The target is a universal stress protein with this sequence: MPYHHILVAVDLTEECDPVIHRARELSVSNSAKLSLVHIVEPMAMAFGGDVPMDLSQLQQQQFDQAKERLDRLITKYPELSKEYSHLTYGQPRQEIHHLAKEQECDLIVVGSHGRHGLALLLGSTANDVLHGAPCDVLAVHLVKR

The starting design is a 63-residue minibinder: MKRRKLEVYIEKDEDAKRIYDEDGNLLLILEKEEFDRGIDIWQDDDGNIDIVVALASRIIELN

Folding the sequences together gives this model.
């Protein structure tokens, strides 16, 4: 059965380009719709509730930087569009699963950047997305140079 | 780019399912909740790895 709607989750680093390329290949070969998402994680939980006043300014700056990077990424790839590209504040696993269900995606594509090469392929984020996923998950593990 | 499916060996206990390549390198660890998932691992000519963890009984084509 071919895939019909692919959701690629990216971290907006330079390493996301190969992950997007792989998702594009699958979108073309399956004639599938391609959506993209990036999740900005909240920083407040790291401070145990005792948050400095300027932390909310840092979080807003972080979100604004992510939006700028996402807009550049959309411009770089003609298959991406603002309509099918999402920037969300929250927990990656929860937001990715929610969006995949909401958009009826049948494949989630994530990058896997292991610290030790091929010895353990799933990073913590890719592993979290796998647990309870509503559809198939492809982890793209790139050989470190 | 062509991809070839890796031959894998599986070691399973009550808490974990460990997937190894032919050389004994650990590729993937699954927890109980994923034991019923299908797993395919593919490698391209540059050595990059695709790991697909699918809902059961799905046939996946990555080429």
């Amino acid at each position: 059965m071919p895939y019909h709607h692919i959701l690629v989750a990216v971290d907006l680093t330079e390493e996301c380009d190969p992950v997007i390329h792989r998702a594009r290949e699958l979108s073309v070969s399956n004639s599938a719709k391609l959506s993209l998402v990036h999740i900005v994680e909240p920083m407040a939980m790291a401070f145990g509730g005792d948050v400095p006043m300027d932390l909310s300014q840092l979080q807003q700056q972080q979100f604004d930087q992510a939006k700028e990077r996402l807009d550049r990424l959309i411009t770089k790839y003609p298959e991406l569009s603002k309509e099918y590209s999402h920037l969300t504040y929250g927990q990656p696993r929860q937001e990715i699963h929610h969006l995949a269900k909401e958009q009826e995606c049948d494949l989630i594509v994530v990058g896997s950047h292991g610290r030790h090469g091929l010895a353990l392929l799933l990073g913590s984020t890719a592993n979290d997305v796998l647990h309870g996923a509503p559809c198939d998950v492809l982890a793209v593990h790139l050989v470190k140079r | 780019m062509k991809r070839r499916k890796l031959e894998v060996y599986i070691e399973k206990d009550e808490d974990a399912k460990r997937i190894y390549d032919e050389d004994g390198n650990l590729l993937l660890i699954l927890e109980k909740e994923e034991f019923d998932r299908g797993i395919d691992i593919w490698q391209d000519d540059d050595g990059n790895i695709d790991i697909v963890v699918a809902l059961a009984s799905r046939i996946i084509e990555l080429n």

The site centres on a target β-strand. Binder residues Ile49, Ile51 and Val53, in strand 5, pair with it through backbone hydrogen bonds to target His141, Ala139 and Val137. Nearby, the target presents a helix bearing Arg22, a leucine-rich loop around Leu122, and a loop running from His131 to Cys135. All structures and effects described here come from computational prediction rather than measurement.

## Round 1: R37H and V53H

In the R37H/V53H variant, predicted binding is far weaker than in the starting design. Originally, binder Arg37 hydrogen-bonds to the backbone of target Ala133, and binder Val53 rests against target Leu130. The variant cannot be placed reliably, so its contacts are unknown, but a polar ring may fit poorly beside that leucine.

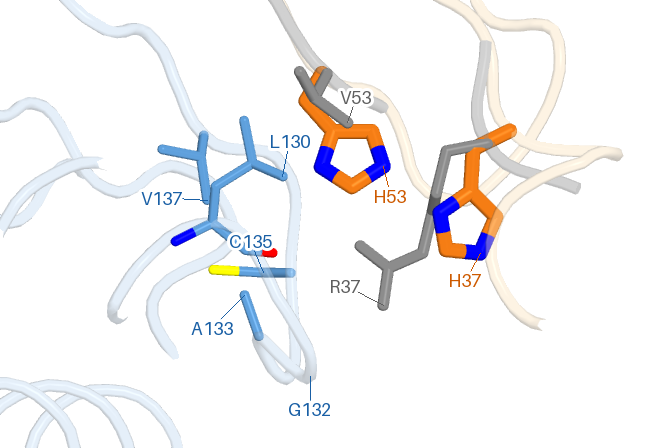
V53H and R37H near target Leu130 and Ala133, with old side chains gray, new ones orange and target residues blue. Only one of the repeated predictions is pictured each time, with dashes for its possible hydrogen bonds; a bond that most other predictions lack is treated as absent in the text.

## Round 2: E31L and R37Y

Mutant E31L/R37Y shows diminished binding in the model. In the binder's loop, Leu31 meets target His131 more fully than glutamate does, but Tyr37 trades the hydrogen bond to target Ala133 for a glancing contact with Leu130. Either substitution could be responsible.

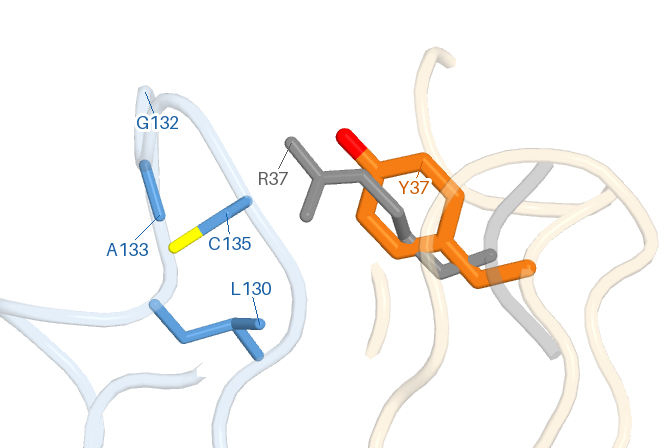
R37Y beside target Leu130 and Ala133.

## Round 3: L26Y and N48M

Calculations indicate that L26Y with N48M disfavors complex formation. Binder Leu26 only grazes target Ala119 and Leu120, whereas binder Asn48 lies against target Leu142 and hydrogen-bonds to the Val143 backbone. A methionine side chain cannot readily replace that bond, although no dependable model of the variant complex confirms this explanation.

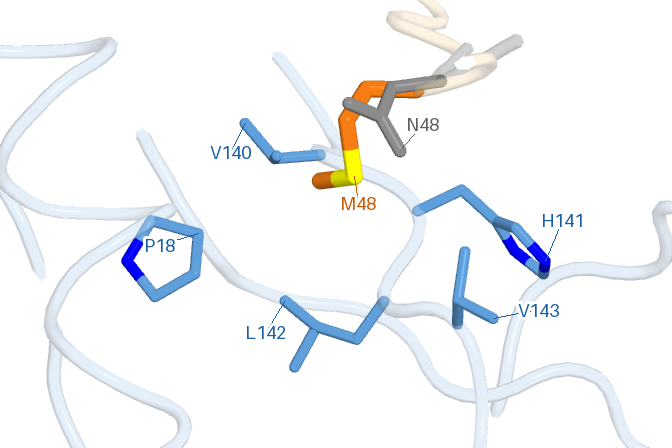
N48M beside target Leu142 and Val143.

## Round 4: R37W and V53Q

With R37W and V53Q, predicted binding is far weaker than in the current lead, still the starting design. No trustworthy arrangement emerges to show what becomes of the contacts with target Ala133 and Leu130. As in round 1, a polar residue replaces binder Val53, suggesting a need for hydrophobicity there, though position 37 changes both times.

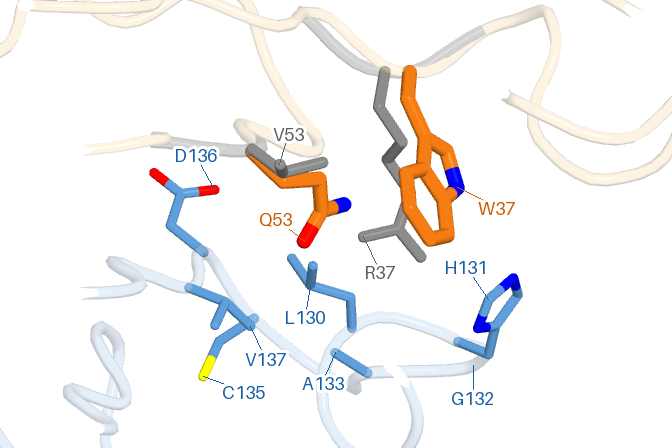
V53Q and R37W near target Leu130, Ala133 and Val137.

## Round 5: L28F and I49V

Mutant L28F/I49V has its predicted binding roughly preserved. Binder Phe28, in strand 3, contacts target Leu122 as leucine does. Binder Val49 keeps the backbone bond to target His141 and adds packing against Leu121 and His141. These hydrophobic exchanges seem tolerated, but are not carried forward.

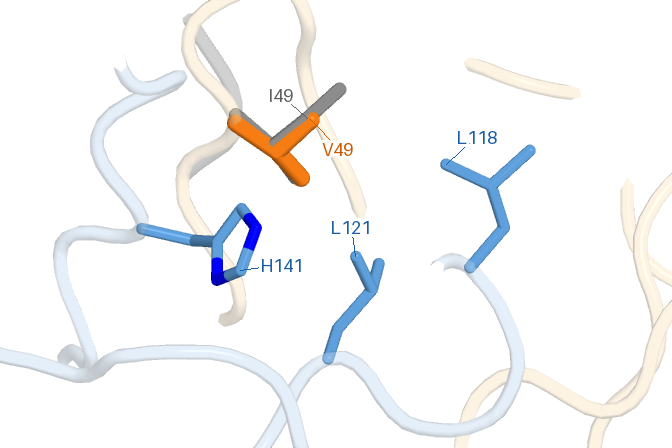
I49V near target Leu121 and His141.

## Round 6: N48M and I51M

By calculation, N48M with I51M disfavors the complex. Binder Met51 retains its strand pairing and reaches target Leu122. Binder Met48 touches target Val143 without the former hydrogen bond, and binder Asp50 loses its packing against target Arg22. A second setback involving N48M hints that the asparagine matters, without isolating it.

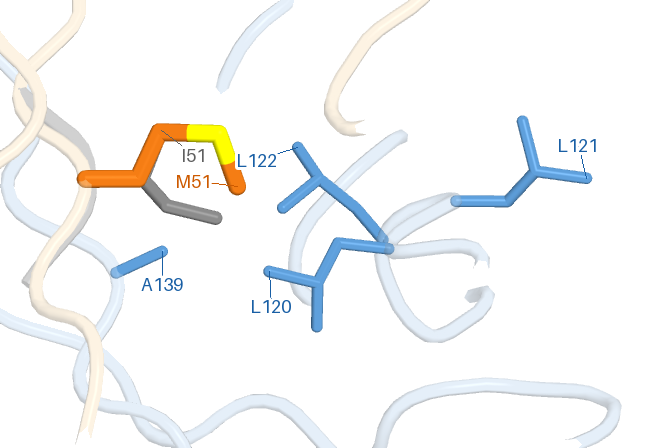
I51M near target Leu122 and Ala139.

## Round 7: I49L and V52L

In the I49L/V52L variant, modelled binding is stronger than in the current lead. Binder Leu49 keeps its backbone bond and adds packing with target Leu120 and His141. Binder Leu52 settles against target Leu138, which valine scarcely reaches. Leucine branches farther from the backbone and may therefore meet these surfaces better. Both substitutions are carried forward.

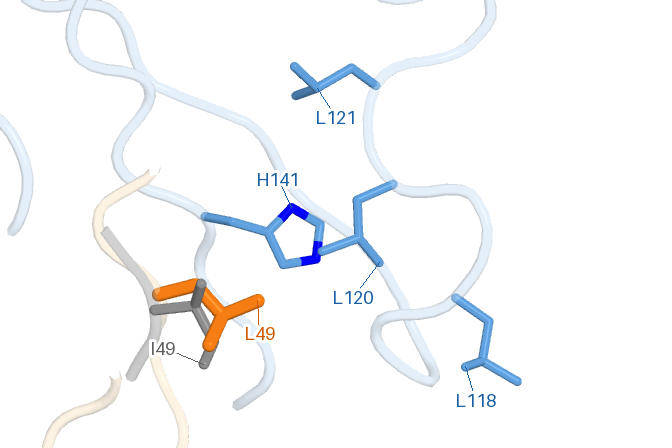
I49L near target Leu120 and His141.

## Round 8: E31K and R37E

Mutant E31K/R37E has diminished predicted binding. Binder Lys31 maintains the contact with target His131, while binder Glu37 gives up the bond to target Ala133 and merely brushes Leu130. Glutamate cannot donate a hydrogen bond to a backbone carbonyl, but the effects of the two charge reversals cannot be separated.

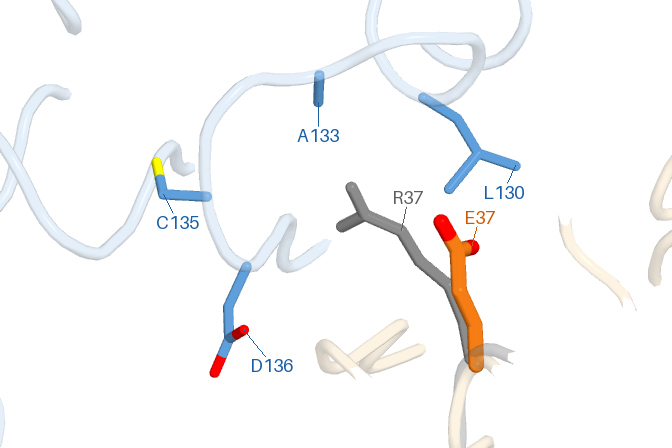
R37E near target Leu130 and Ala133.

## Round 9: D50E and L55K

Calculations indicate that D50E with L55K is about neutral toward complex formation. Binder Glu50 conserves the salt bridge to target Arg22 while losing contact with Leu138. Binder residue 55 bonds to target Asp136 through its backbone, which lysine also supplies. The current lead stands.

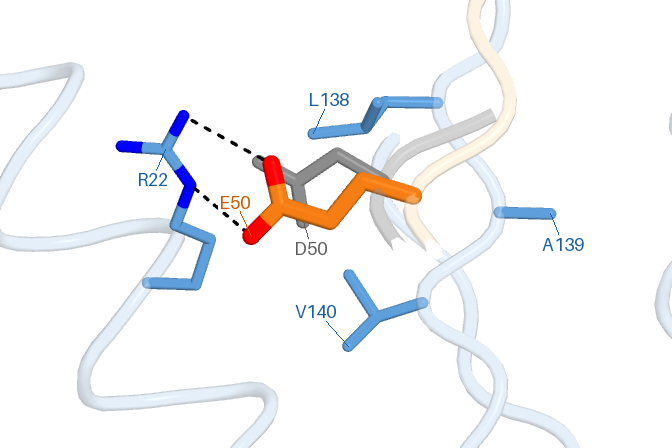
D50E near target Arg22 and Leu138.

## Round 10: L26N and R37Q

With L26N and R37Q, predicted binding is about as strong as in the current lead, which is retained. Binder Asn26 only skims the leucine-rich loop, where leucine sits against target Ala119. Binder Gln37 loses the bond to target Ala133 and finds no lasting partner. That bond thus appears dispensable, and its loss alone is unlikely to explain the earlier setbacks.

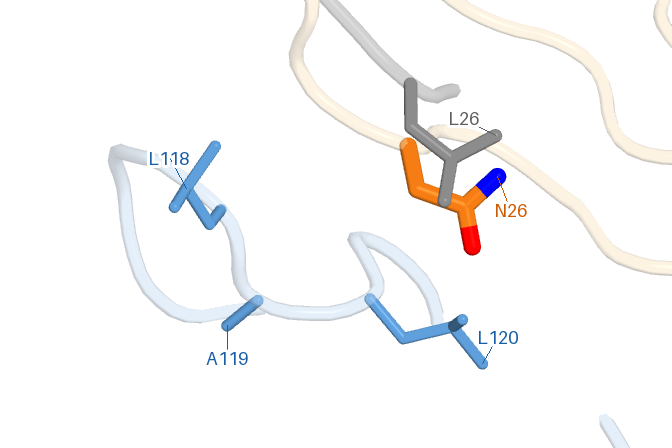
L26N beside target Leu118, Ala119 and Leu120.

## Round 11: D50E and R58D

Mutant D50E/R58D shows essentially preserved binding in the model. Binder Glu50 again pairs with target Arg22. Binder Asp58 abandons arginine's contacts with target Met1 and Tyr3 and its salt bridge to Asp136, suggesting that these loop interactions contribute little overall. Neither substitution is kept.

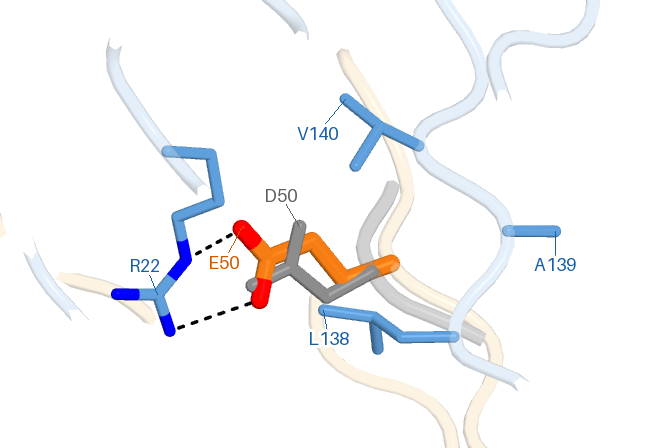
D50E with target Arg22, Leu138 and Val140.

## Round 12: E34D and L55K

By calculation, E34D with L55K favors complex formation. Binder Asp34 keeps the bond to the target Gly132 backbone and adds one to His131, perhaps because the shorter side chain positions its carboxylate better. Binder Lys55 gains a hydrogen bond to the target Pro134 backbone and lies along Pro134 and Cys135. L55K also belongs to a neutral pair in round 9, so its share is uncertain. Both join the current lead.

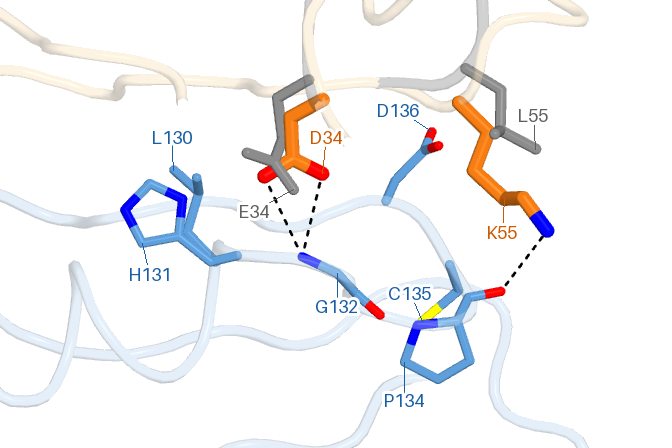
L55K and E34D near target His131, Gly132, Pro134 and Cys135.

## Round 13: E31N and I51Y

In the E31N/I51Y variant, predicted binding is far weaker than in the current lead. Binder Asn31 lets go of target His131, and the binder shifts. Its Tyr51 leaves target Ala139 for Arg22 and Leu138, its Asp50 and Leu52 now pair with target His141 and Ala139, and its Asn48 loses hold of target Leu142 and Val143. The bulky ring plausibly forces the strand out of register.

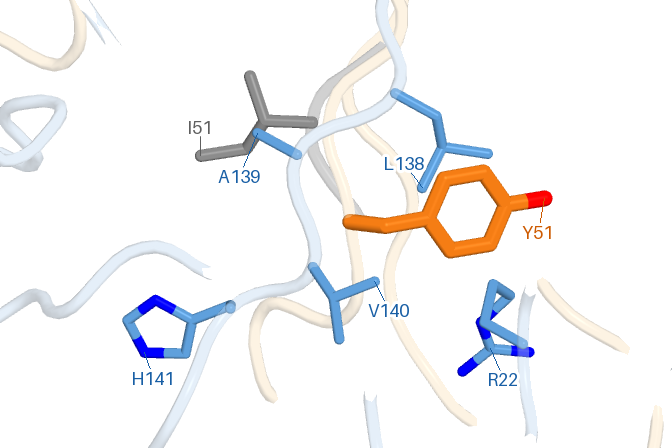
I51Y near target Arg22, Leu138 and Ala139, with the previous binder superimposed on the new placement.

## Round 14: L49I and L52V

Mutant L49I/L52V has greatly diminished predicted binding. In this reversal of round 7, binder Ile49 keeps its backbone bond to target His141 but loses the packing, while binder Val52 still meets target Leu138. Binder Asp34, Arg37 and Arg58 also lose interactions, so the leucine pair may help seat the whole interface.

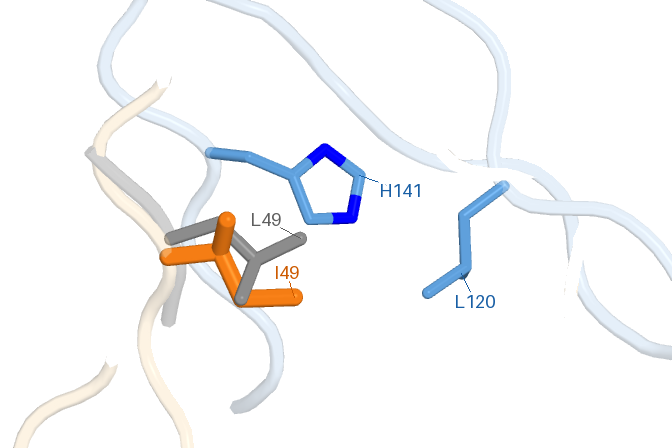
L49I near target Leu120 and His141.

## Round 15: L26F and L28S

Calculations indicate that L26F with L28S strongly disfavors the complex. Binder Phe26 makes fuller contact with target Leu120, binder Leu27 gains contact with target Leu121, and binder residue 28 touches the target only lightly before and after. These contacts do not explain the decline; serine might destabilize the binder's own strand 3.

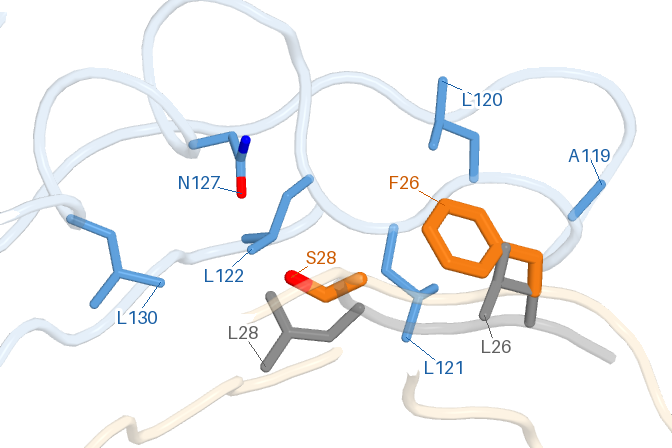
L26F and L28S near target Leu120, Leu122 and Asn127.

## Round 16: A54G and R58H

With A54G and R58H, predicted binding is stronger than in the current lead, and both are kept. Binder Gly54, like alanine, hardly reaches target Asp136, and binder His58 relinquishes the contacts with target Tyr3 and Asp136. Binder Arg37 switches from the backbones of target Ala133 and Cys135 to that of Leu130. The contacts offer no clear explanation, though glycine may let the loop relax.

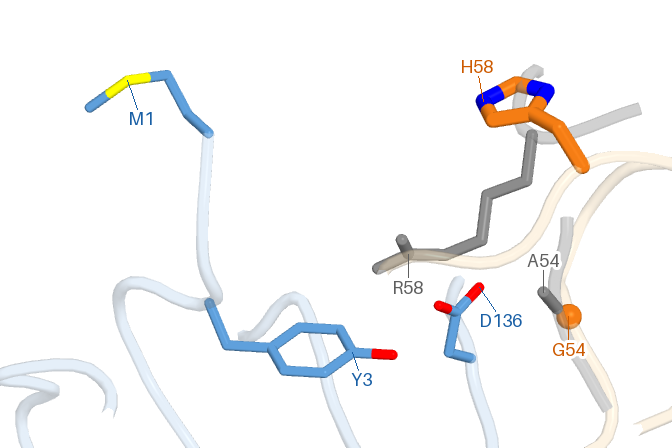
R58H and A54G near target Met1, Tyr3 and Asp136.

## The resulting design

The best design carries E34D, I49L, V52L, A54G, L55K and R58H. Its interface is modelled with confidence, and it is predicted to bind far better than the starting design: MKRRKLEVYIEKDEDAKRIYDEDGNLLLILEKEDFDRGIDIWQDDDGNLDILVGKASHIIELN

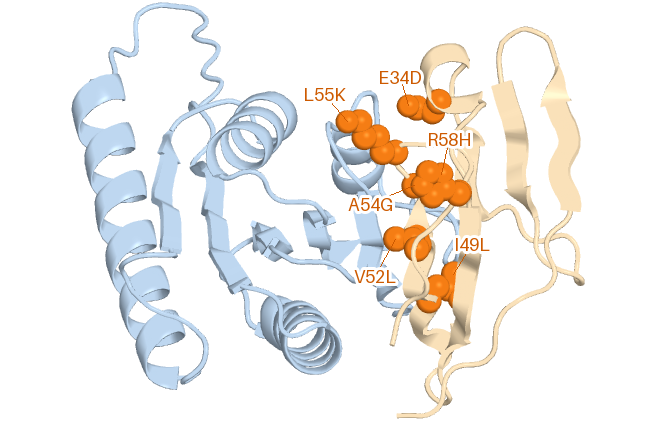
The whole final complex, with the target pale blue, the binder pale orange and side chains that differ from the start as orange spheres.

The predictions favor a binder strand whose positions 49, 51 and 53 pair with target His141, Ala139 and Val137. Its side chains do best when aliphatic: leucines at 49 and 52 against target His141 and Leu138, isoleucine at 51, and valine at 53 against target Leu130. Binder Asn48 secures one end with a hydrogen bond, and either acidic residue at 50 can pair with target Arg22.

Around the strand, the models favor binder Asp34 with Lys55 along the target's His131 loop, and binder Gly54 with His58, where a salt bridge appears unnecessary. Binder position 28 seems best kept hydrophobic near target Leu122.

The predictions argue against polar residues at binder positions 28 and 53, methionine at 48, larger side chains at 51, and replacement of Glu31. Each caution rests on paired substitutions and remains an inference.